Client: The target is an SMP-30/gluconolactonase/LRE family protein from Hymenobacter: MEFTVLKTQQFEDKLLVIYDWMKFPFAGPIRNLYAYSAEGDRLWIAEARRLGDFYTGFVGDGRLIKVATWDCFCCILDPETGEIISSEWTK

The starting antibody Fv is: VH: EVQLVESGGGLVQPGGSLRLSCAASGFDLSNYMMHWVRQAPGKGLEWVASIDTYSGDTSYADSVKGRFTISADTSKNTAYLQMNSLRAEDTAVYYCARDFRFAFDYWGQGTLVTVSS VL: DIQMTQSPSSLSASVGDRVTITCRASQSFSNHLAWYQQKPGKAPKLLIYSVSSLYSGVPSRFSGSRSGTDFTLTISSLQPEDFATYYCQQHSYDTYTFGQGTKVEIK

Structure prediction before any mutation:
């Protein structure tokens, strides 16, 4: 598979990568944010906020893993698991 | 072939209840949000309710909150709309629809609900 | 909630005409705007999603565009099968709202 990288962010010892949603199937959750170790190993794939939504870019000052979605939500992710700690509609 | 078939419509008195079914085929219901949209005779379209069939999260139009409940049984590949405390203004053809990019790409044929004394 | 005001409510046109239908939003929202065609006795059919993306199988004479809070469906050359009622639909947060519809009739 060759996913197109849209955005990247370094967070602590992790490289976070948002891939272009257009390469993902429309069926099921679109989980397009991946975390990698410095050695290139995949650590986790971020939880999807809802069916049909996907991550579009990193926001904030980098102190948290804070990510915008296509449905105009801003999610804070757990840096160890990629699970959504909170989400907020941002319009 | 993707197909949605609504059933359960009919004549009911005000204050009554009715349960609509939306049987899906040609796709796995657990992979798509599902919606109910209604259309009163001679009127435009009105969104009613939505369900994320993976998480179970739901949302409702203000006009039906507290009275209608959307649900899904993915083992039967079927979505439902439980309608309670029905009113004359709920009279409409009810469609179920599949989500595609925050729009509705496949629709059923509709089932008529008439609320009348 | 965001209100969608669709105009005109009806229009008459001839085969071959360029037809333009507008939906105006009561406030700005992202690009979650779709257009549907509905013929009498039938369910709506998706034409355009995300403002300007053509749904699979829809003829290229249909196009969508946006200017601020005004969203436009254009039929570049009206065909006999295009006489129908057209609706816009928006999504914001967890709700969906349709415009009131535009009936396109043969002149």
């Amino acid at each position: 598979m060759e996913f197109t990288v849209l955005k990247t962010q370094q967070f602590e010892d992790k490289l976070l990568v948002i891939y272009d949603w257009m390469k993902f199937p429309f069926a099921g959750p679109i989980r397009n944010l991946y975390a990698y170790s410095a050695e290139g190993d995949r650590l986790w794939i971020a939880e999807a906020r809802r069916l049909g939504d996907f991550y579009t870019g990193f926001v904030g000052d980098g102190r948290l893993i804070k990510v915008a979605t296509w449905d105009c939500f801003c999610c804070i992710l757990d840096p160890e698991t990629g699970e959504i700690i909170s989400s907020e509609w941002t319009k | 072939e993707v197909q949605l078939v609504e059933s359960g419509g009919g004549l009911v008195q005000p204050g009554g209840s009715l349960r609509l079914s939306c049987a899906a085929s040609g796709f796995d219901l657990s992979n798509y949000m599902m919606h109910w949209v209604r259309q009163a005779p001679g009127k435009g379209l009105e969104w009613v309710a939505s369900i994320d069939t993976y998480s179970g999260d739901t949302s409702y139009a203000d006009s039906v909150k507290g009275r209608f409940t959307i649900s899904a049984d993915t083992s039967k590949n079927t979505a439902y709309l439980q309608m309670n405390s029905l009113r004359a203004e709920d009279t409409a053809v009810y469609y179920c629809a599949r989500d595609f990019r925050f729009a509705f790409d496949y629709w059923g044929q509709g089932t008529l609900v008439t609320v009348s004394s | 909630d965001i209100q969608m005001t669709q105009s005109p409510s009806s229009l008459s046109a001839s085969v071959g005409d360029r037809v333009t239908i507008t939906c105006r939003a009561s406030q700005s929202f992202s690009n979650h705007l779709a257009w549907y065609q509905q013929k009498p006795g039938k369910a709506p059919k998706l034409l355009i999603y995300s403002v300007s993306s053509l749904y699979s199988g829809v003829p290229s004479r249909f196009s969508g565009s946006r200017s601020g809070t005004d969203f436009t469906l254009t039929i570049s050359s009206l065909q006999p099968e295009d006489f129908a009622t057209y609706y816009c639909q928006q999504h914001s947060y967890d709700t969906y709202t349709f415009g009131q519809g535009t009936k396109v009739e043969i002149k």

Consultant: Every structure and effect here is computed, not measured.

Client: Numbering sequentially along each chain, is heavy-chain (HC) phenylalanine 100 to asparagine likely to hurt the interaction?

Consultant: Yes, it is predicted to hurt. Phe100, in CDR-H3, has no steady target contact, yet with asparagine the binding pose becomes uncertain. The ring may help shape the loop.

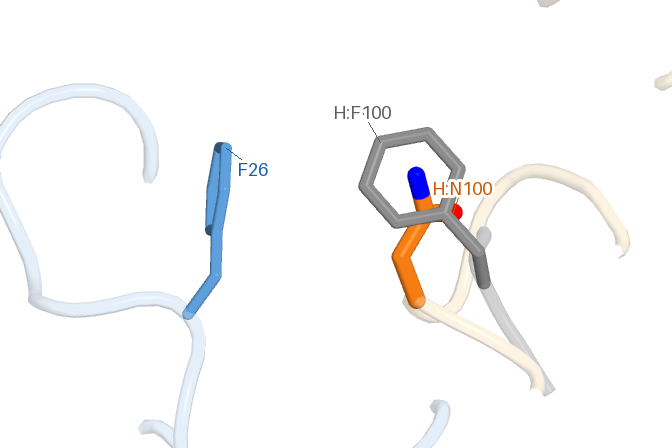
HC phenylalanine 100 (gray) to asparagine (orange), with target Phe26 (blue). Throughout, dashed lines are the polar contacts of just the one model drawn; the text follows the consensus of the predictions, so the two can differ.

Client: Does HC aspartate 52 to glutamate make a better binder than the baseline, our best design so far?

Consultant: No, a far poorer one is predicted. In CDR-H2, Asp52 rests against target Arg50 and Leu51 and hydrogen-bonds to the Leu51 backbone. Glutamate keeps the charge but yields no reliable pose, perhaps because it overreaches that bond.

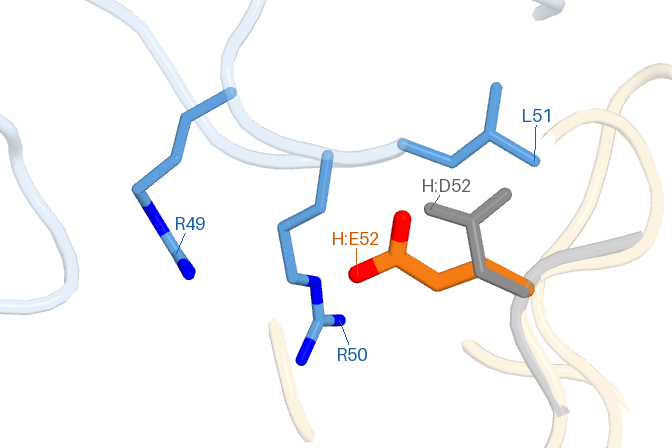
HC aspartate 52 to glutamate, overlaid on the baseline pose, with target Arg49, Arg50 and Leu51.

Client: Will the target be bound less tightly after HC threonine 53 to valine?

Consultant: Yes, much less tightly, by prediction. Thr53 in CDR-H2 only grazes target Leu51. Valine is similar in size yet leaves the pose unsettled, suggesting the hydroxyl matters.

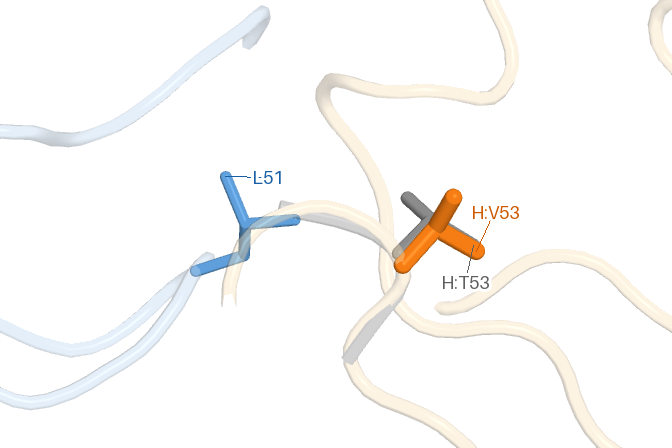
HC threonine 53 to valine, overlaid on the baseline pose, with target Leu51.

Client: Is HC phenylalanine 102 to tryptophan an improvement over the baseline?

Consultant: No, it is a large predicted step backward. Phe102 in CDR-H3 nestles against target Arg50, Trp70 and Asp71. The larger ring finds no dependable placement, possibly for lack of room.

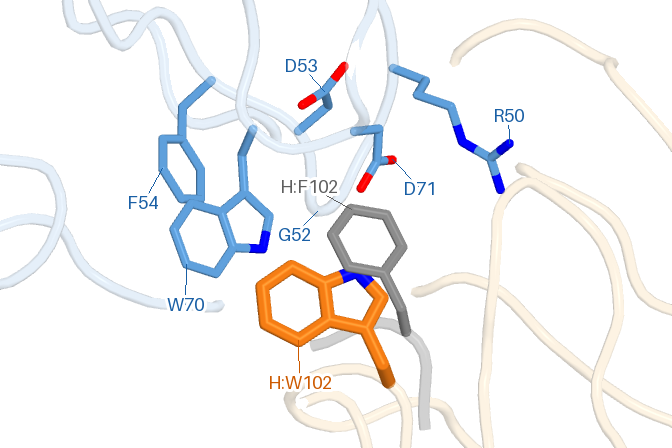
HC phenylalanine 102 to tryptophan, with target Arg50, Asp53, Trp70 and Asp71.

Client: Estimate whether light-chain (LC) tyrosine 93 to isoleucine improves, impairs or maintains binding.

Consultant: It is expected to impair binding severely. Tyr93 in CDR-L3 lies against target Phe73 and Trp89. With isoleucine the pose is doubtful; those aromatic residues may prefer a flat ring to a branched chain.

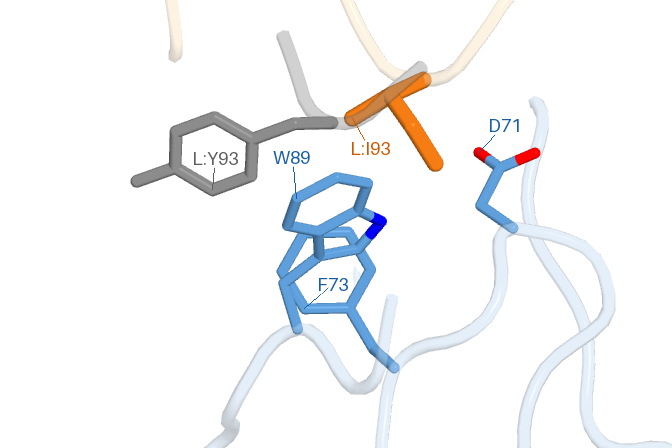
LC tyrosine 93 to isoleucine, with target Asp71, Phe73 and Trp89.

Client: Evaluate the effect of LC histidine 32 to leucine on affinity.

Consultant: Predicted affinity falls sharply. His32 in CDR-L1 touches target Trp70 and hydrogen-bonds to its backbone. Leucine's side chain cannot form that bond, which may explain why no clear pose emerges.

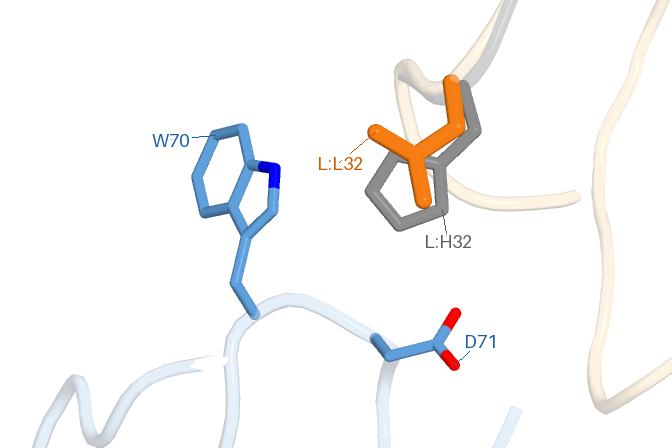
LC histidine 32 to leucine, overlaid on the baseline pose, with target Trp70 and Asp71.

Client: Is HC threonine 53 to alanine likely to hurt?

Consultant: Yes, the predicted harm is large, and the pose is unreliable. Threonine's faint contact with target Leu51 doesn't explain this. Alanine, like valine, lacks the hydroxyl, which might brace the loop.

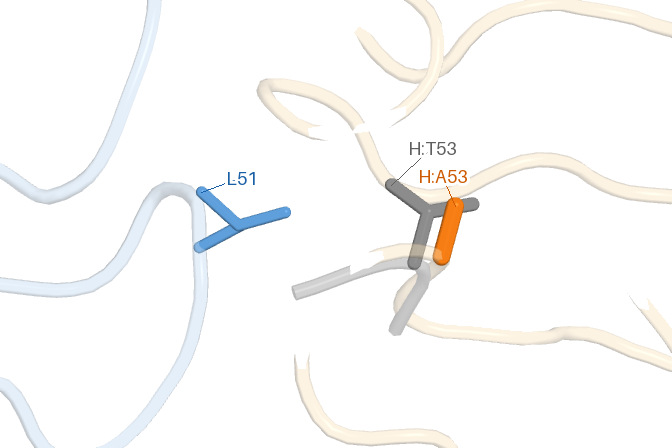
HC threonine 53 to alanine, overlaid on the baseline pose, with target Leu51.

Client: Is the design with HC tyrosine 32 to valine a better binder?

Consultant: No, it is modelled as far poorer. Tyr32 in CDR-H1 covers target Ala27. Valine gives no convincing pose and may be too short to reach that small residue.

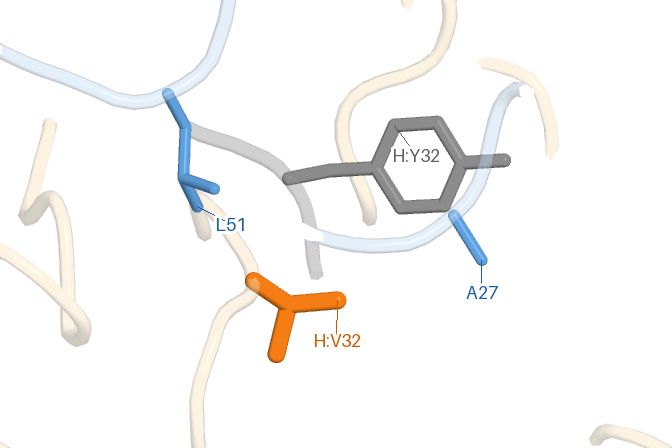
HC tyrosine 32 to valine, with target Ala27 and Leu51.

Client: Will binding be looser after LC histidine 91 to tyrosine together with LC tyrosine 93 to histidine?

Consultant: Yes, looser binding is predicted. In the baseline's CDR-L3, His91 hydrogen-bonds to target Asp71, while Tyr93 meets target Phe73 and Trp89. The new pose is uncertain, and this design alone cannot separate the two substitutions.

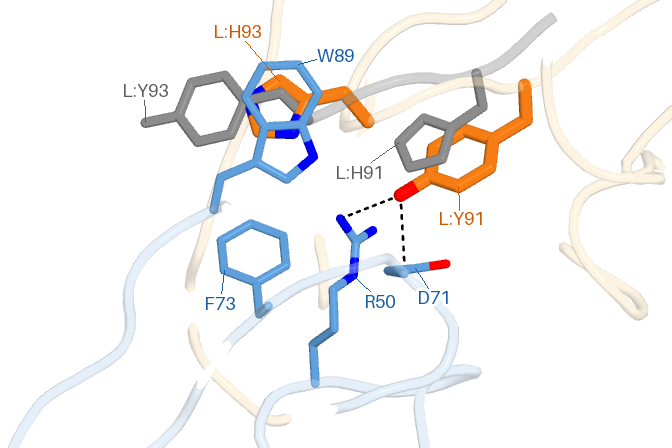
LC histidine 91 to tyrosine and tyrosine 93 to histidine, with target Arg50, Asp71, Phe73 and Trp89.

Client: Is HC phenylalanine 100 to lysine an improvement?

Consultant: No, a step backward is predicted. Lysine reaches target Phe26, where phenylalanine has no lasting contact, and LC His32 gains a hydrogen bond to target Asp71. These added contacts don't explain the decline; as with asparagine, the loop may miss the ring.

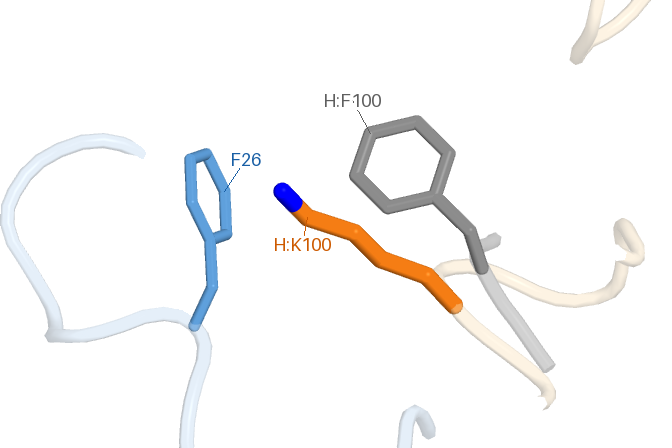
HC phenylalanine 100 to lysine, with target Phe26.

Client: Estimate how HC tyrosine 32 to phenylalanine plus HC methionine 33 to valine affects binding.

Consultant: The pair is expected to improve it, so this design becomes the baseline. Both CDR-H1 positions keep their target partners: Ala27 for Phe32, and Arg50 and Leu51 for Val33. The tyrosine hydroxyl seems dispensable, and valine has less flexibility to lose on binding than methionine, but neither substitution can be credited alone.

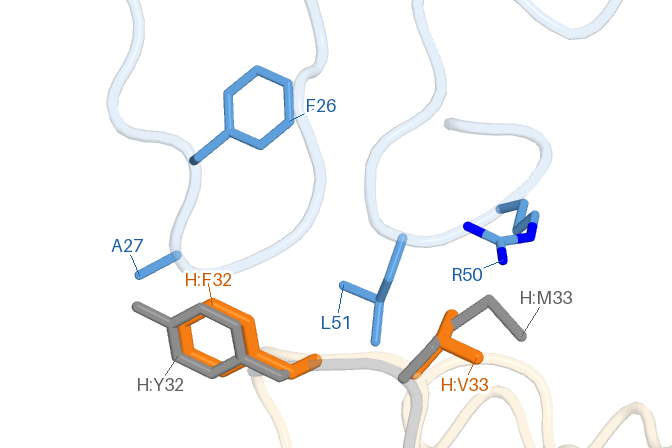
HC tyrosine 32 to phenylalanine and methionine 33 to valine, with target Phe26, Ala27, Arg50 and Leu51.

Client: Evaluate the effect of HC aspartate 52 to alanine on affinity.

Consultant: Computed affinity drops steeply, with no trustworthy pose. Alanine's side chain cannot hydrogen-bond to the backbone of target Leu51. Since glutamate also fares badly, both polarity and length appear to matter.

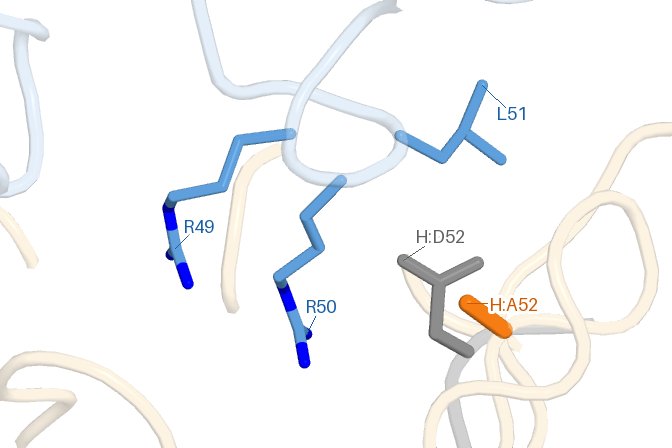
HC aspartate 52 to alanine, with target Arg49, Arg50 and Leu51.

Client: Is HC asparagine 31 to aspartate likely to hurt?

Consultant: No, it is predicted to help, and it joins the baseline. In CDR-H1, either residue sits against target Ala27 and Gly28, with a backbone-to-backbone hydrogen bond to Gly28. The unchanged contacts leave the gain unexplained, though the added negative charge may contribute.

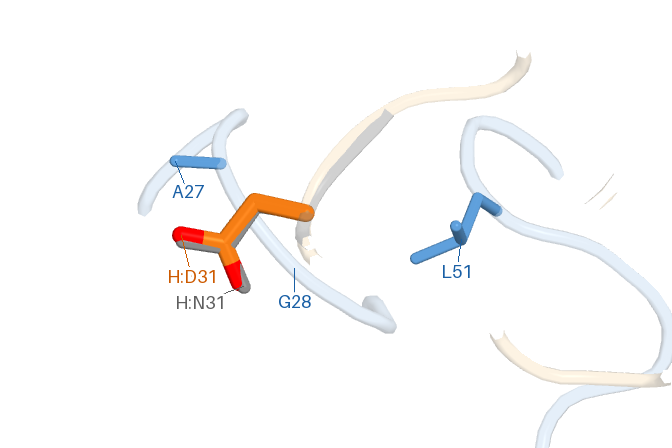
HC asparagine 31 to aspartate, with target Ala27, Gly28 and Leu51.

Client: Does HC phenylalanine 32 to leucine make a better binder?

Consultant: No, a much poorer one is expected. Phe32 leans on target Ala27, whereas leucine leaves the pose in doubt. Taken with valine, this suggests that the position needs an aromatic ring and hydrophobicity alone is not enough.

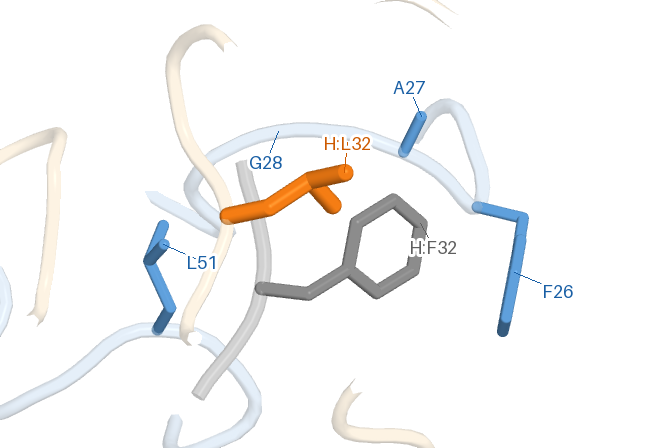
HC phenylalanine 32 to leucine, with target Phe26, Ala27, Gly28 and Leu51.

Client: Will the target be bound less tightly after LC tyrosine 93 to histidine alone?

Consultant: No, about equally tightly in the prediction, so the baseline keeps tyrosine. Histidine's ring still meets target Phe73 and Trp89, although LC Ser92 loses touch with Trp89. This points to LC histidine 91 to tyrosine as the problem in the earlier pair, but the baselines differ.

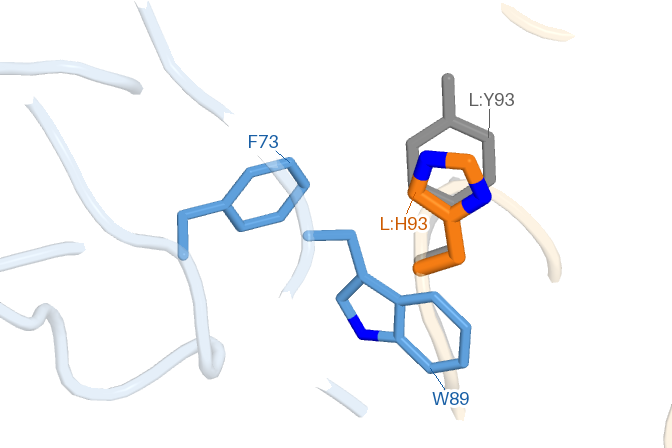
LC tyrosine 93 to histidine, with target Phe73 and Trp89.

Client: Is HC aspartate 99 to glutamate an improvement over the baseline?

Consultant: Yes, it is a predicted improvement and is carried forward. This CDR-H3 position keeps its salt bridge to target Arg50, perhaps with better geometry from the longer side chain. The gain comes even though HC Asp52 loses contact with target Arg50, and LC Ser92 with target Trp89.

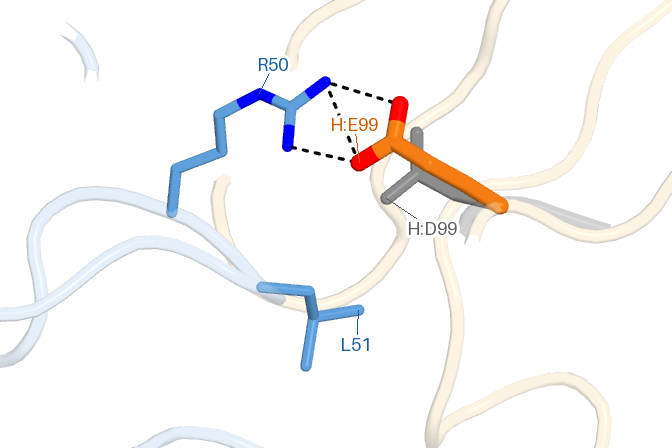
HC aspartate 99 to glutamate, with target Arg50 and Leu51.

Client: Which design is best overall?

Consultant: The one carrying HC Asp31, Phe32, Val33 and Glu99. It is predicted to bind far better than the start, with a confidently modelled interface: VH: EVQLVESGGGLVQPGGSLRLSCAASGFDLSDFVMHWVRQAPGKGLEWVASIDTYSGDTSYADSVKGRFTISADTSKNTAYLQMNSLRAEDTAVYYCAREFRFAFDYWGQGTLVTVSS VL: DIQMTQSPSSLSASVGDRVTITCRASQSFSNHLAWYQQKPGKAPKLLIYSVSSLYSGVPSRFSGSRSGTDFTLTISSLQPEDFATYYCQQHSYDTYTFGQGTKVEIK

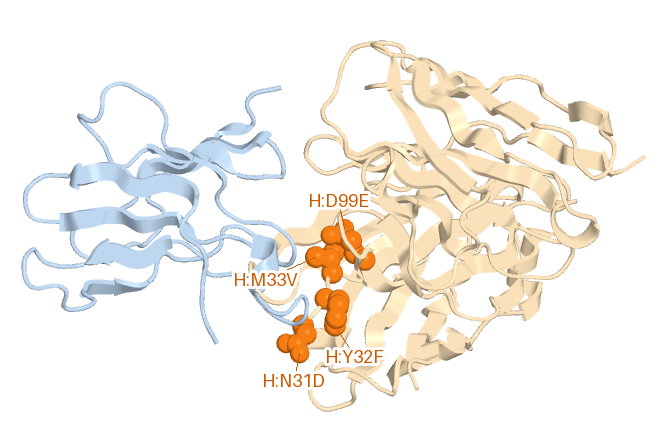
The final complex, with the target pale blue, the binder pale orange and the substituted side chains as orange spheres.

Client: What does this target want from a binder?

Consultant: The predictions favor surrounding target Arg50 with a salt bridge from HC Glu99, a hydrogen bond from LC Tyr96 and the ring of HC Phe102. At target Leu51, they favor a hydrophobic residue such as HC Val33 and the short, polar HC Asp52. Target Ala27 and Gly28 suit HC Asp31 and an aromatic ring at HC 32. LC His32 and His91 supply hydrogen bonds to target Trp70 and Asp71, while tyrosine or histidine at LC 93 offers a flat ring to target Phe73 and Trp89.

They also favor keeping HC Thr53 and Phe100 despite their scant initial contact; Phe100 touches target Phe26 in the final design. They disfavor aliphatic replacements at HC 32, LC 32 and LC 93, a bulkier ring at HC 102, and either lengthening or trimming HC Asp52.